The starting design is a 94-residue minibinder whose two long helices lie against a mostly helical face of its target, a metagenomic all-trans-nonaprenyl-diphosphate synthase (geranyl-diphosphate specific).

Target sequence: MFASCTKAAALSAQVDNEKVELARLFGEYIGICFQIKDDIFDYFDNADIGKPTGNDMFEGKLTLPVLFVLNNGAGEEIKRLAIKVKQRLASHQEISDLVSFTKDNGGILYAQKEMTKYKEKALDLLSLMPDTEVKESLRLYLDYVVDRHK

Starting binder: HDEEEEEEEEEEEEEERELLEALEELIELAKSIRKQLKRLYKQVRKSKKNPELREELMKKIKFLRKALRSIYKRIQELIVEIVALALRRSEASQ

In silico complex, binder last:
């Protein structure tokens, strides 16, 4: 009797854990989309591309756009510049140079692609939910929040 | 009893509605902060000749970006709670 009840409780806990993990992963993927959106925003102060910002870099933080270019063909001078940024030793001009290099070498495009990837992962998880008003509300919020023009 | 079970279902439905309303409010707040940030960055560009004003604007930007990150974290937490509740309610209504 005890062994059977313990097994049944464990199986119920595994089913509950699967649904909890689905909710956790969905929230995680949305959070990653928010983080990437915020990272991209720091590279632009408005819709007019080309204005230097780099507030994260000024504070010694390297985010996804620059991390991509550093791992995908950046020369030693750019890598040294990134180290100076992490150490908070880079000048404003050096930060501007790294921001420009990142924009010119596909860092923003990559970050946008990654955000879309995590949006799609979130949509895949959402498709496992019952067709309810909650599911539709979450889909609308995901589409709206991830949209870089809104 | 059927009445007691019906009352619990209504409480969960109200909780779900309240969570969705809180989520919508936070999303609207995040949108408002992003608009403020765009305006502040524009003012920073126009204030190059006024270092004291520029420094004050950058402090506001730093504060609002920190607030925005905090709001995104709360949004993420609400979404997890909403999904978990919706899944539990769906299972109970089978």
């Amino acid at each position: 009797m005890f062994a059977s009840c313990t097994k049944a409780a464990a199986l119920s806990a595994q089913v509950d854990n699967e649904k909890v993990e689905l909710a956790r992963l969905f929230g995680e993927y949305i959070g990653i989309c928010f983080q990437i959106k915020d990272d991209i925003f720091d590279y632009f102060d408005n819709a007019d591309i080309g204005k230097p910002t780099g507030n994260d870099m000024f504070e010694g933080k390297l985010t996804l756009p620059v991390l991509f270019v550093l791992n995908n063909g950046a020369g030693e001078e750019i890598k040294r510049l990134a180290i100076k940024v992490k150490q908070r030793l880079a000048s404003h001009q050096e930060i501007s140079d790294l921001v420009s290099f990142t924009k010119d070498n596909g860092g923003i495009l990559y970050a946008q692609k990654e955000m879309t990837k995590y949006k799609e992962k979130a949509l895949d998880l959402l498709s496992l939910m019952p067709d309810t008003e909650v599911k539709e509300s979450l889909r609308l919020y995901l589409d709206y929040v991830v949209d870089r023009h809104k | 009893h059927d009445e007691e079970e019906e009352e619990e279902e209504e409480e969960e439905e109200e909780e779900e509605r309240e969570l969705l309303e809180a989520l919508e409010e936070l999303i609207e707040l995040a949108k408002s902060i992003r608009k403020q940030l765009k305006r502040l960055y524009k003012q920073v560009r126009k204030s190059k000749k006024n270092p004291e004003l520029r420094e004050e604007l950058m402090k506001k930007i730093k504060f609002l970006r920190k607030a925005l990150r905090s709001i995104y974290k709360r949004i993420q937490e609400l979404i997890v709670e909403i999904v978990a509740l919706a899944l539990r309610r769906s299972e109970a209504s089978q």

The binder's first helix runs past target Tyr141, Tyr144 and Phe41. Its second covers target Phe26 and Phe34 and forms salt bridges with an acidic patch around target Asp38. All structures and binding effects here are computed predictions, with no experimental measurement behind them.

## Positions 34 and 90

Binder Arg34 presses against the like-charged target Lys37, and Ser90 touches target Pro130. What happens with Arg34→Tyr and Ser90→Thr?

Computed binding hardly moves, so the starting design remains the running best. Tyr34 meets target Phe41 and His149, and Thr90 keeps the proline contact. The binder shifts and Lys38 leaves target Phe41, perhaps offsetting any relief from repulsion.

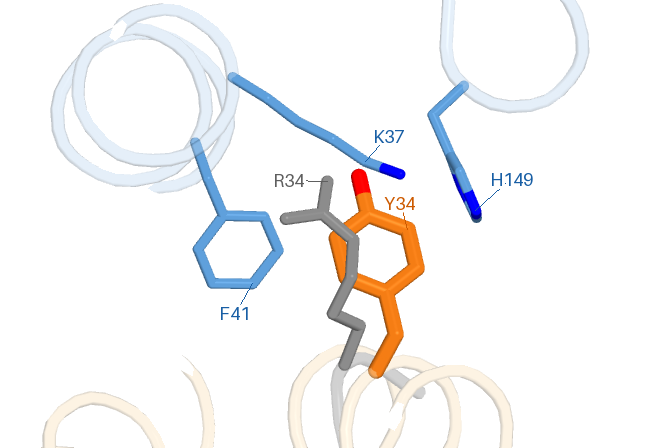
Arg34→Tyr, with the old side chain gray, the new one orange, and target Lys37, Phe41 and His149 blue. Each close-up shows one of several predicted models, with close polar atoms joined by dashes; the text follows the consensus of the predictions, so the two can differ.

## Positions 20, 27, 45 and 69

Leu20 grazes target Tyr141, Ile27 rests on it, and Arg45 and Arg69 pair with target Asp45 and Asp38, respectively. How does a mutant with Leu20→Trp, Ile27→Val, Arg45→Lys and Arg69→His fare?

Computed binding goes down sharply. The mutant cannot be placed reliably on the target, so there are no new contacts to interpret and no single substitution to blame.

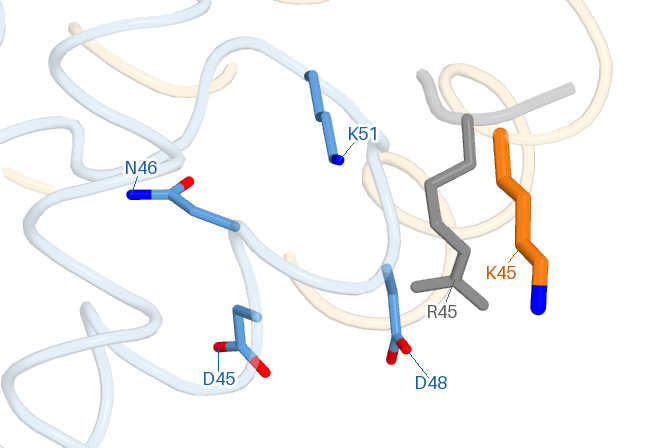
Arg45→Lys with target Asp45, Asn46, Asp48 and Lys51.

## Positions 20 and 75

What if Leu20→Trp comes with Ile75→Val instead? Leu20 lightly brushes target Val134, Ser137 and Tyr141, while Ile75 lies against target Phe34.

The pair is predicted to weaken binding. Trp20 settles against target Ser137, Leu138 and Tyr141, and Val75 keeps its partner, but the binder moves and Glu16 loses target Val134. The bulky indole may fit only by displacing the helix.

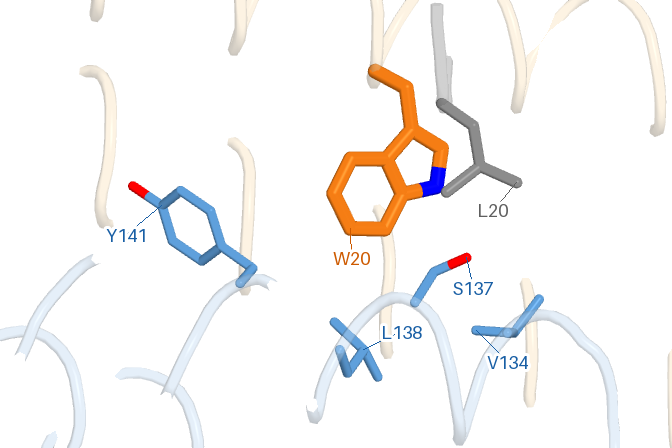
Leu20→Trp with target Val134, Ser137, Leu138 and Tyr141.

## Positions 45 and 82

Arg45 forms a salt bridge with target Asp45 and touches target Lys51; Ile82 just reaches target Val134. What do Arg45→Ala and Ile82→Met do?

They are predicted to destabilize the complex. Ala45 touches target Ile49 and Met82 leans on target Val134, but the salt bridge is gone, as is Lys38's contact with target Phe41. Either substitution could be responsible.

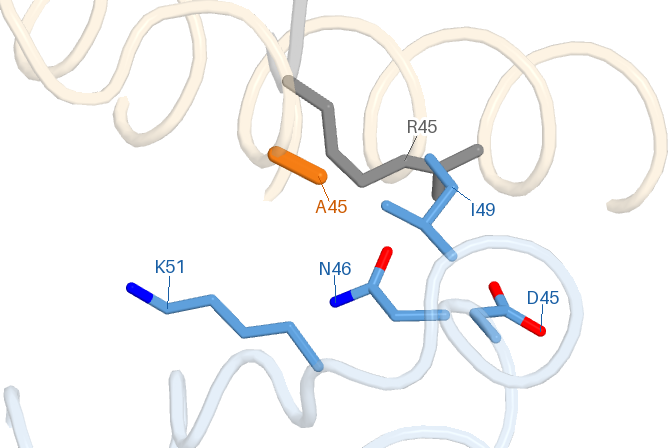
Arg45→Ala with target Asp45, Ile49 and Lys51.

## Positions 27 and 45

And Arg45→His, at that same salt bridge, together with Ile27→Met, where isoleucine rests on target Tyr141?

This time computed binding is about unchanged. Met27 spans target Tyr141 and Tyr144, while His45 trades the bridge for contact with target Ile49. Either the bridge is dispensable or methionine makes up for it.

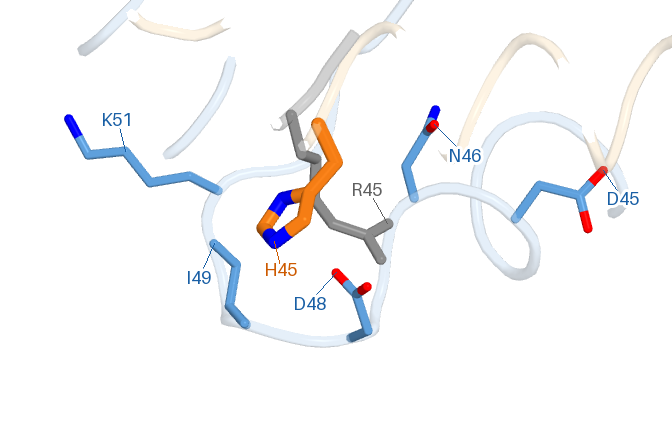
Arg45→His with target Asp45, Asp48 and Ile49.

## Positions 30 and 34

Ala30 has no steady partner, and Arg34 still sits against target Lys37. What comes of Ala30→Glu with Arg34→Tyr?

Computed binding goes up sharply, and this mutant becomes the running best. Glu30 hydrogen-bonds to target Tyr144, while Tyr34 lies against target Lys37 and Phe41 without charge repulsion. Since Arg34→Tyr made little difference alongside Ser90→Thr, glutamate's reach to a tyrosine hydroxyl probably matters, though the two substitutions may depend on each other.

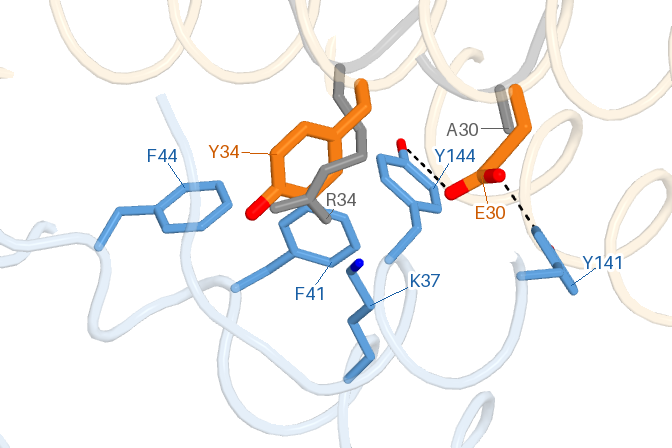
Arg34→Tyr and Ala30→Glu with target Lys37, Phe41, Tyr141 and Tyr144.

## Positions 23, 41, 71 and 72

Leu23 now grazes target Leu138, Ile71 has no steady partner, and Tyr72 rests on target Phe34. Binder Tyr41 touches target Phe41 and Thr53 and hydrogen-bonds to target Asp42. What follows from Leu23→Phe, Tyr41→Phe, Ile71→Leu and Tyr72→Phe?

The set is predicted to strengthen binding, and all four are carried forward. Phe23 covers target Ser137, Leu138 and Tyr141, and Phe72 fits among target Ile30, Gly31, Phe34 and Tyr141. Binder Phe41 keeps only target Phe41, while Leu71 stays out of contact. Fuller burial of this largely nonpolar surface is a plausible reason, although no substitution is isolated.

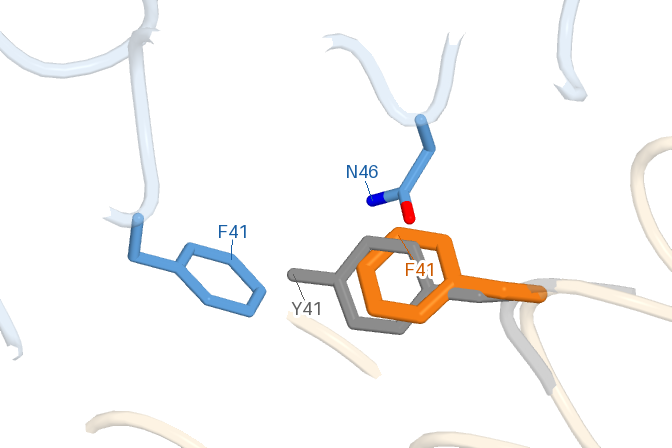
Tyr41→Phe with target Phe41 and Asn46, the old binder superimposed on the new pose.

## Positions 20, 68, 72 and 91

Leu20 touches target Glu133, Leu68 skims target Phe34, Phe72 sits against that same ring, and Glu91 pairs with target Lys19. Where do Leu20→Thr, Leu68→Ala, Phe72→Tyr and Glu91→Tyr lead?

Computed binding goes down. Tyr72 keeps the ring's contacts and adds a hydrogen bond to the backbone of target Gly31, while Thr20 and Ala68 make only glancing contact. Tyr91 touches target Val15 and Lys19 without a salt bridge. Losing that charge pair and two leucines may outweigh the new bond.

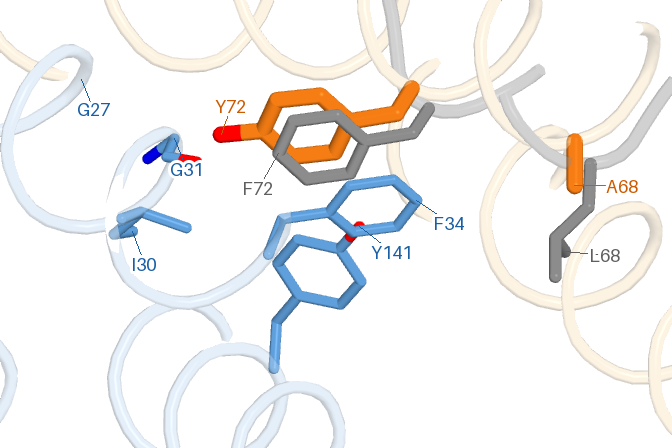
Phe72→Tyr and Leu68→Ala with target Ile30, Gly31, Phe34 and Tyr141.

## Positions 58 and 90

Met58 only brushes target Asn55, and Ser90 sits on target Pro130. How does the complex respond to Met58→Phe and Ser90→Gln?

Its predicted stability stays much the same. Phe58 finds target Thr53 and Gln90 remains on the proline. Both lie toward the ends of the interface, where extra bulk probably buries little.

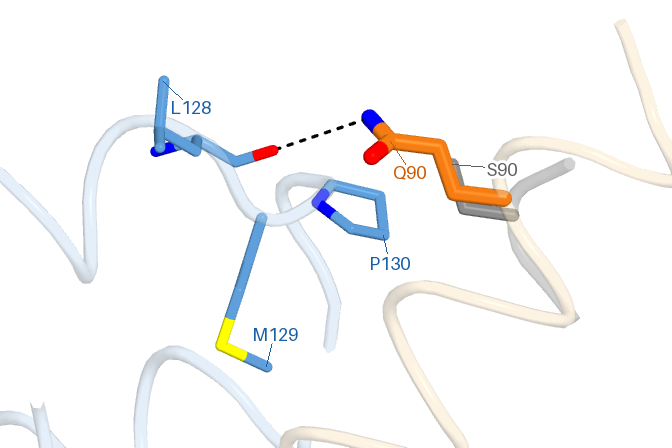
Ser90→Gln with target Leu128, Met129 and Pro130.

## Positions 24 and 45

Glu24 hydrogen-bonds to target Ser137 but lies near the like-charged target Glu133. Arg45 now pairs with target Asp48 and touches target Ile49. What about Glu24→His with Arg45→Trp?

Computed binding holds about level. His24 hardly reaches the serine, and Trp45 has no steady partner. Removing a repulsion may balance the lost polar contacts, or these interactions may all count for little.

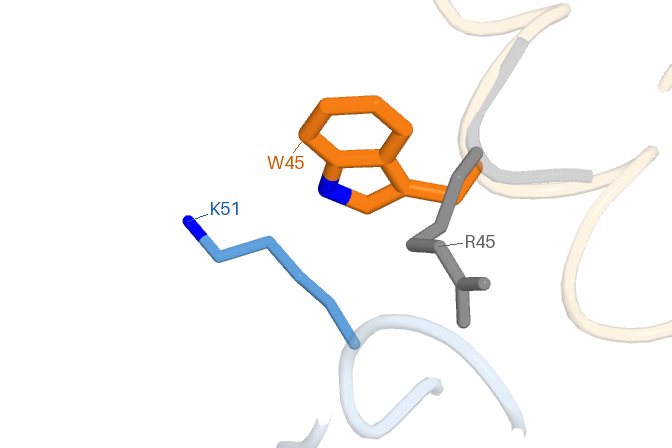
Arg45→Trp with target Lys51, the old binder superimposed on the new pose.

## Positions 31 and 41

Lys31 lies along target Tyr144, and binder Phe41 meets target Phe41. What is the effect of Lys31→Leu and Phe41→Leu?

Little change in binding is predicted. Both leucines keep those partners, and Leu41 adds target Asp45. An aliphatic side chain seems able to stand in for the binder's ring here.

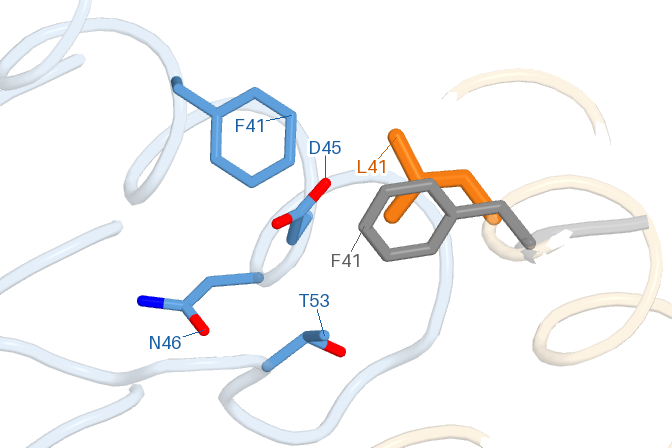
Phe41→Leu with target Phe41, Asp45, Asn46 and Thr53.

## Positions 27 and 31

With Ile27 on target Tyr141 and Lys31 on target Tyr144, what should we expect from Ile27→Thr and Lys31→Ile?

The mutant roughly matches the running best in computed binding. Thr27 holds its tyrosine, while Ile31 moves to target Val145. Elsewhere, Tyr34 and Leu37 gain target Phe41 as Phe72 loses target Tyr141, so the changes may cancel.

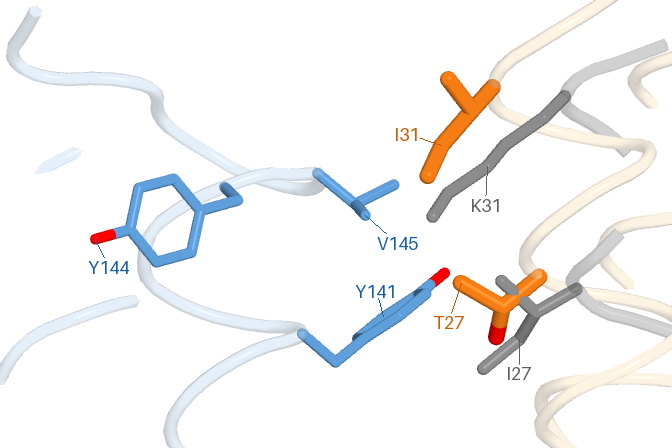
Ile27→Thr and Lys31→Ile with target Tyr141, Tyr144 and Val145.

## Positions 34 and 75

In the running best, Tyr34 hydrogen-bonds to target Arg148 and Ile75 touches target Tyr141. How do Tyr34→Trp and Ile75→Val compare?

They leave computed binding about where it was. Trp34 spreads over target Phe34, Lys37, Phe41 and Tyr144, perhaps replacing the hydrogen bond with packing. Val75 keeps its contact, and its apparent tolerance here points to Trp20 as the likelier problem in their earlier pairing.

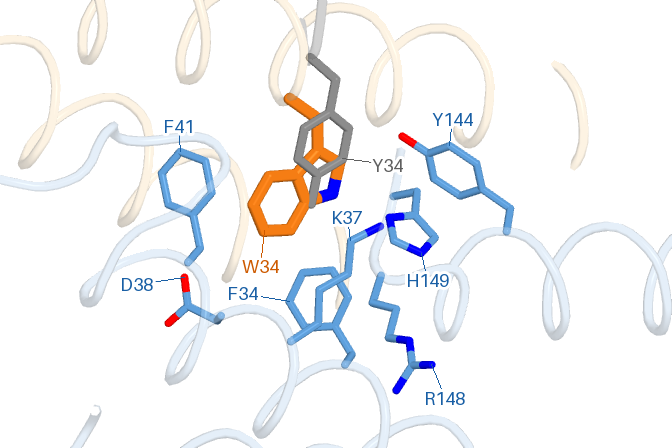
Tyr34→Trp with target Phe34, Lys37, Phe41, Tyr144 and Arg148.

## Positions 31 and 38

Lys31 touches target Tyr144, and Lys38 touches target His149. What if both become nonpolar, through Lys31→Phe and Lys38→Leu?

The complex is predicted to be about as stable as before. Phe31 stays on the tyrosine. Leu38, Tyr34 and Leu37 gather on target Phe41 while Arg65 leaves it, suggesting that packing is mostly redistributed.

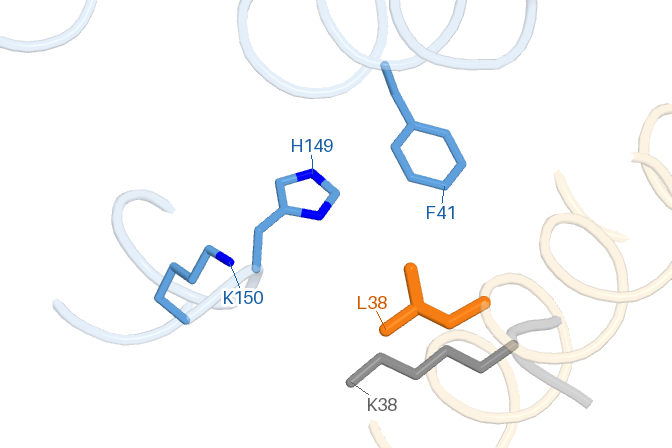
Lys38→Leu with target Phe41, His149 and Lys150.

## Positions 65 and 87

Arg65 forms salt bridges with target Asp38 and Asp42, hydrogen-bonds to the former's backbone and touches target Phe41. Leu87 sits among target Lys19, Leu22 and Met129. What do Arg65→His and Leu87→Ile bring?

Together they are predicted to weaken binding. The binder shifts, His65 has no steady partner, and Ile87 loses the methionine. Histidine, shorter and mostly neutral, probably cannot engage the two aspartates, though isoleucine may share the blame.

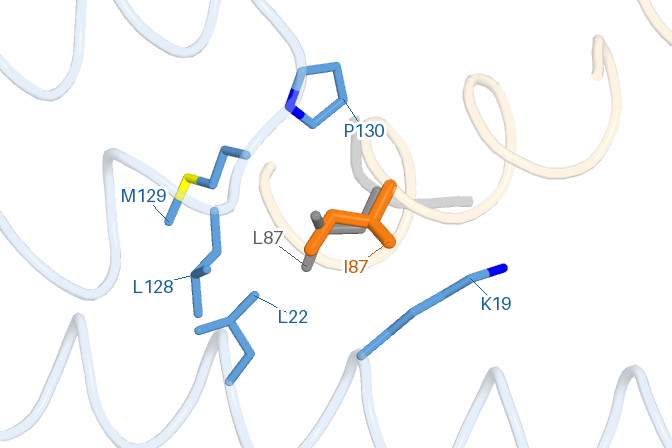
Leu87→Ile with target Lys19, Leu22 and Met129.

## Positions 31 and 38 again

Return to Lys31 on target Tyr144 and Lys38 on target His149. What happens with Lys31→Tyr and Lys38→Glu?

This pair is predicted to stabilize the complex and joins the running best. Its own contacts do not explain why: Tyr31 only grazes target Tyr144, and Glu38 has no steady partner. The benefit may be indirect, since binder Phe41 and Val44 now reach target Ala47, and Arg45 hydrogen-bonds to the backbone of target Asn46.

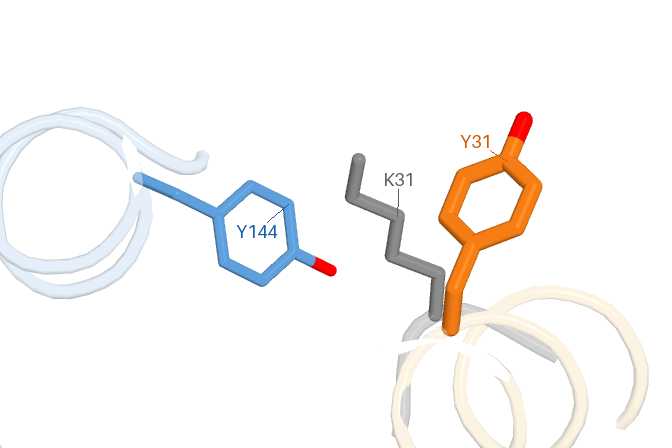
Lys31→Tyr with target Tyr144.

## Positions 65 and 79

Arg65 still engages target Asp38, Phe41 and Asp42, while Ile79 touches target Phe26, Leu138 and Tyr141. How do Arg65→Lys and Ile79→Val fare?

Computed binding goes down. Lys65 keeps the charge but no steady contact, Val79 loses the tyrosine, and binder Phe41 loses its partners. With histidine also making no steady contact, position 65 appears to need arginine's long, forked hydrogen-bond donor, although neither replacement is tested alone.

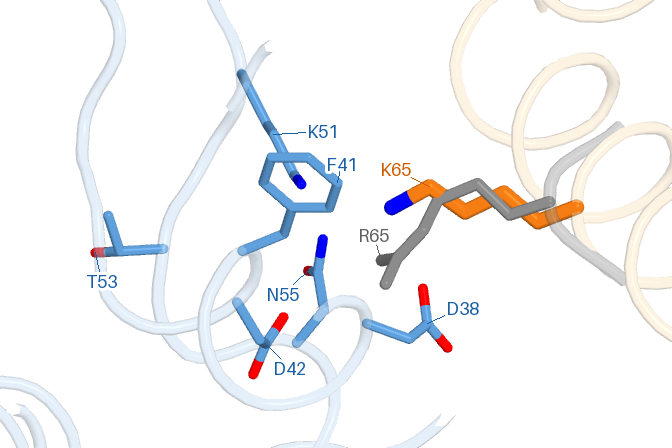
Arg65→Lys with target Asp38, Phe41 and Asp42.

## Positions 34 and 76

Tyr34 rests on target Tyr144 and hydrogen-bonds to target Arg148, while Gln76 bonds to the backbone of target Gly27. What results from Tyr34→Phe and Gln76→Ala?

These substitutions are predicted to destabilize the complex. Phe34 touches target Tyr144, Arg148 and Lys150, Ala76 makes no steady contact, and both hydrogen bonds vanish. Because Trp34 was tolerated without the arginine bond, losing glutamine may be the greater cost.

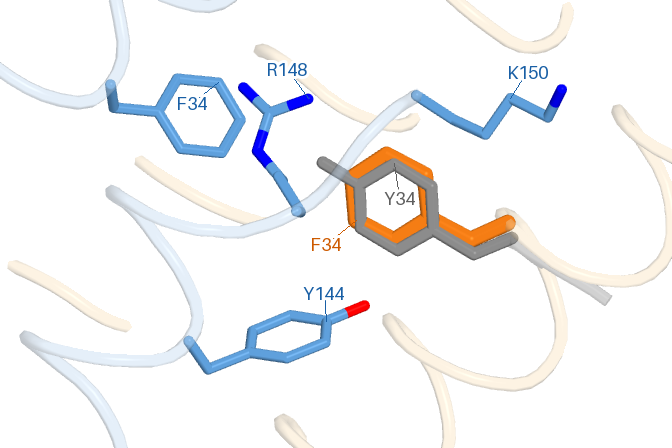
Tyr34→Phe with target Phe34, Tyr144, Arg148 and Lys150.

## What the target wants

The best design overall carries Leu23→Phe, Ala30→Glu, Lys31→Tyr, Arg34→Tyr, Lys38→Glu, Tyr41→Phe, Ile71→Leu and Tyr72→Phe. Its computed binding is far above that of the start, and its interface is modelled with confidence.

Final binder: HDEEEEEEEEEEEEEERELLEAFEELIELEYSIYKQLERLFKQVRKSKKNPELREELMKKIKFLRKALRSLFKRIQELIVEIVALALRRSEASQ

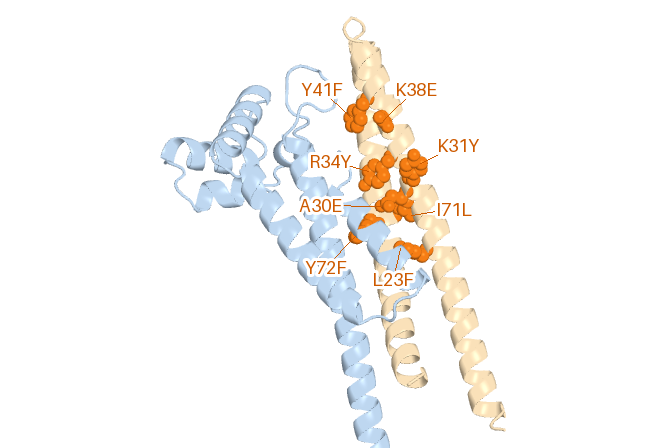
The final complex, with the target pale blue, the binder pale orange and side chains that differ from the start as orange spheres.

On the binder's first helix, the predictions favor Phe23 against target Leu138 and Tyr141, an uncharged aromatic at 34 near target Lys37 and Arg148, and Glu30 bonded to a target tyrosine, Tyr141 in the final design. Tyr31 and Glu38 are favored as a pair, for unclear reasons. Positions 27, 31, 41 and 45 accept varied side chains.

On the second helix, they favor Arg65 at target Asp38 and Asp42, Gln76 at the backbone of target Gly27, and a nonpolar stripe of Phe72, Ile79, Val83 and Leu87 running from target Phe34 to Leu22. They disfavor combinations that put tryptophan at 20, replace Arg65, or shorten Gln76 or Ile79. Since substitutions always came in groups, these preferences are inferences, and added bulk or contact does not by itself ensure stronger predicted binding.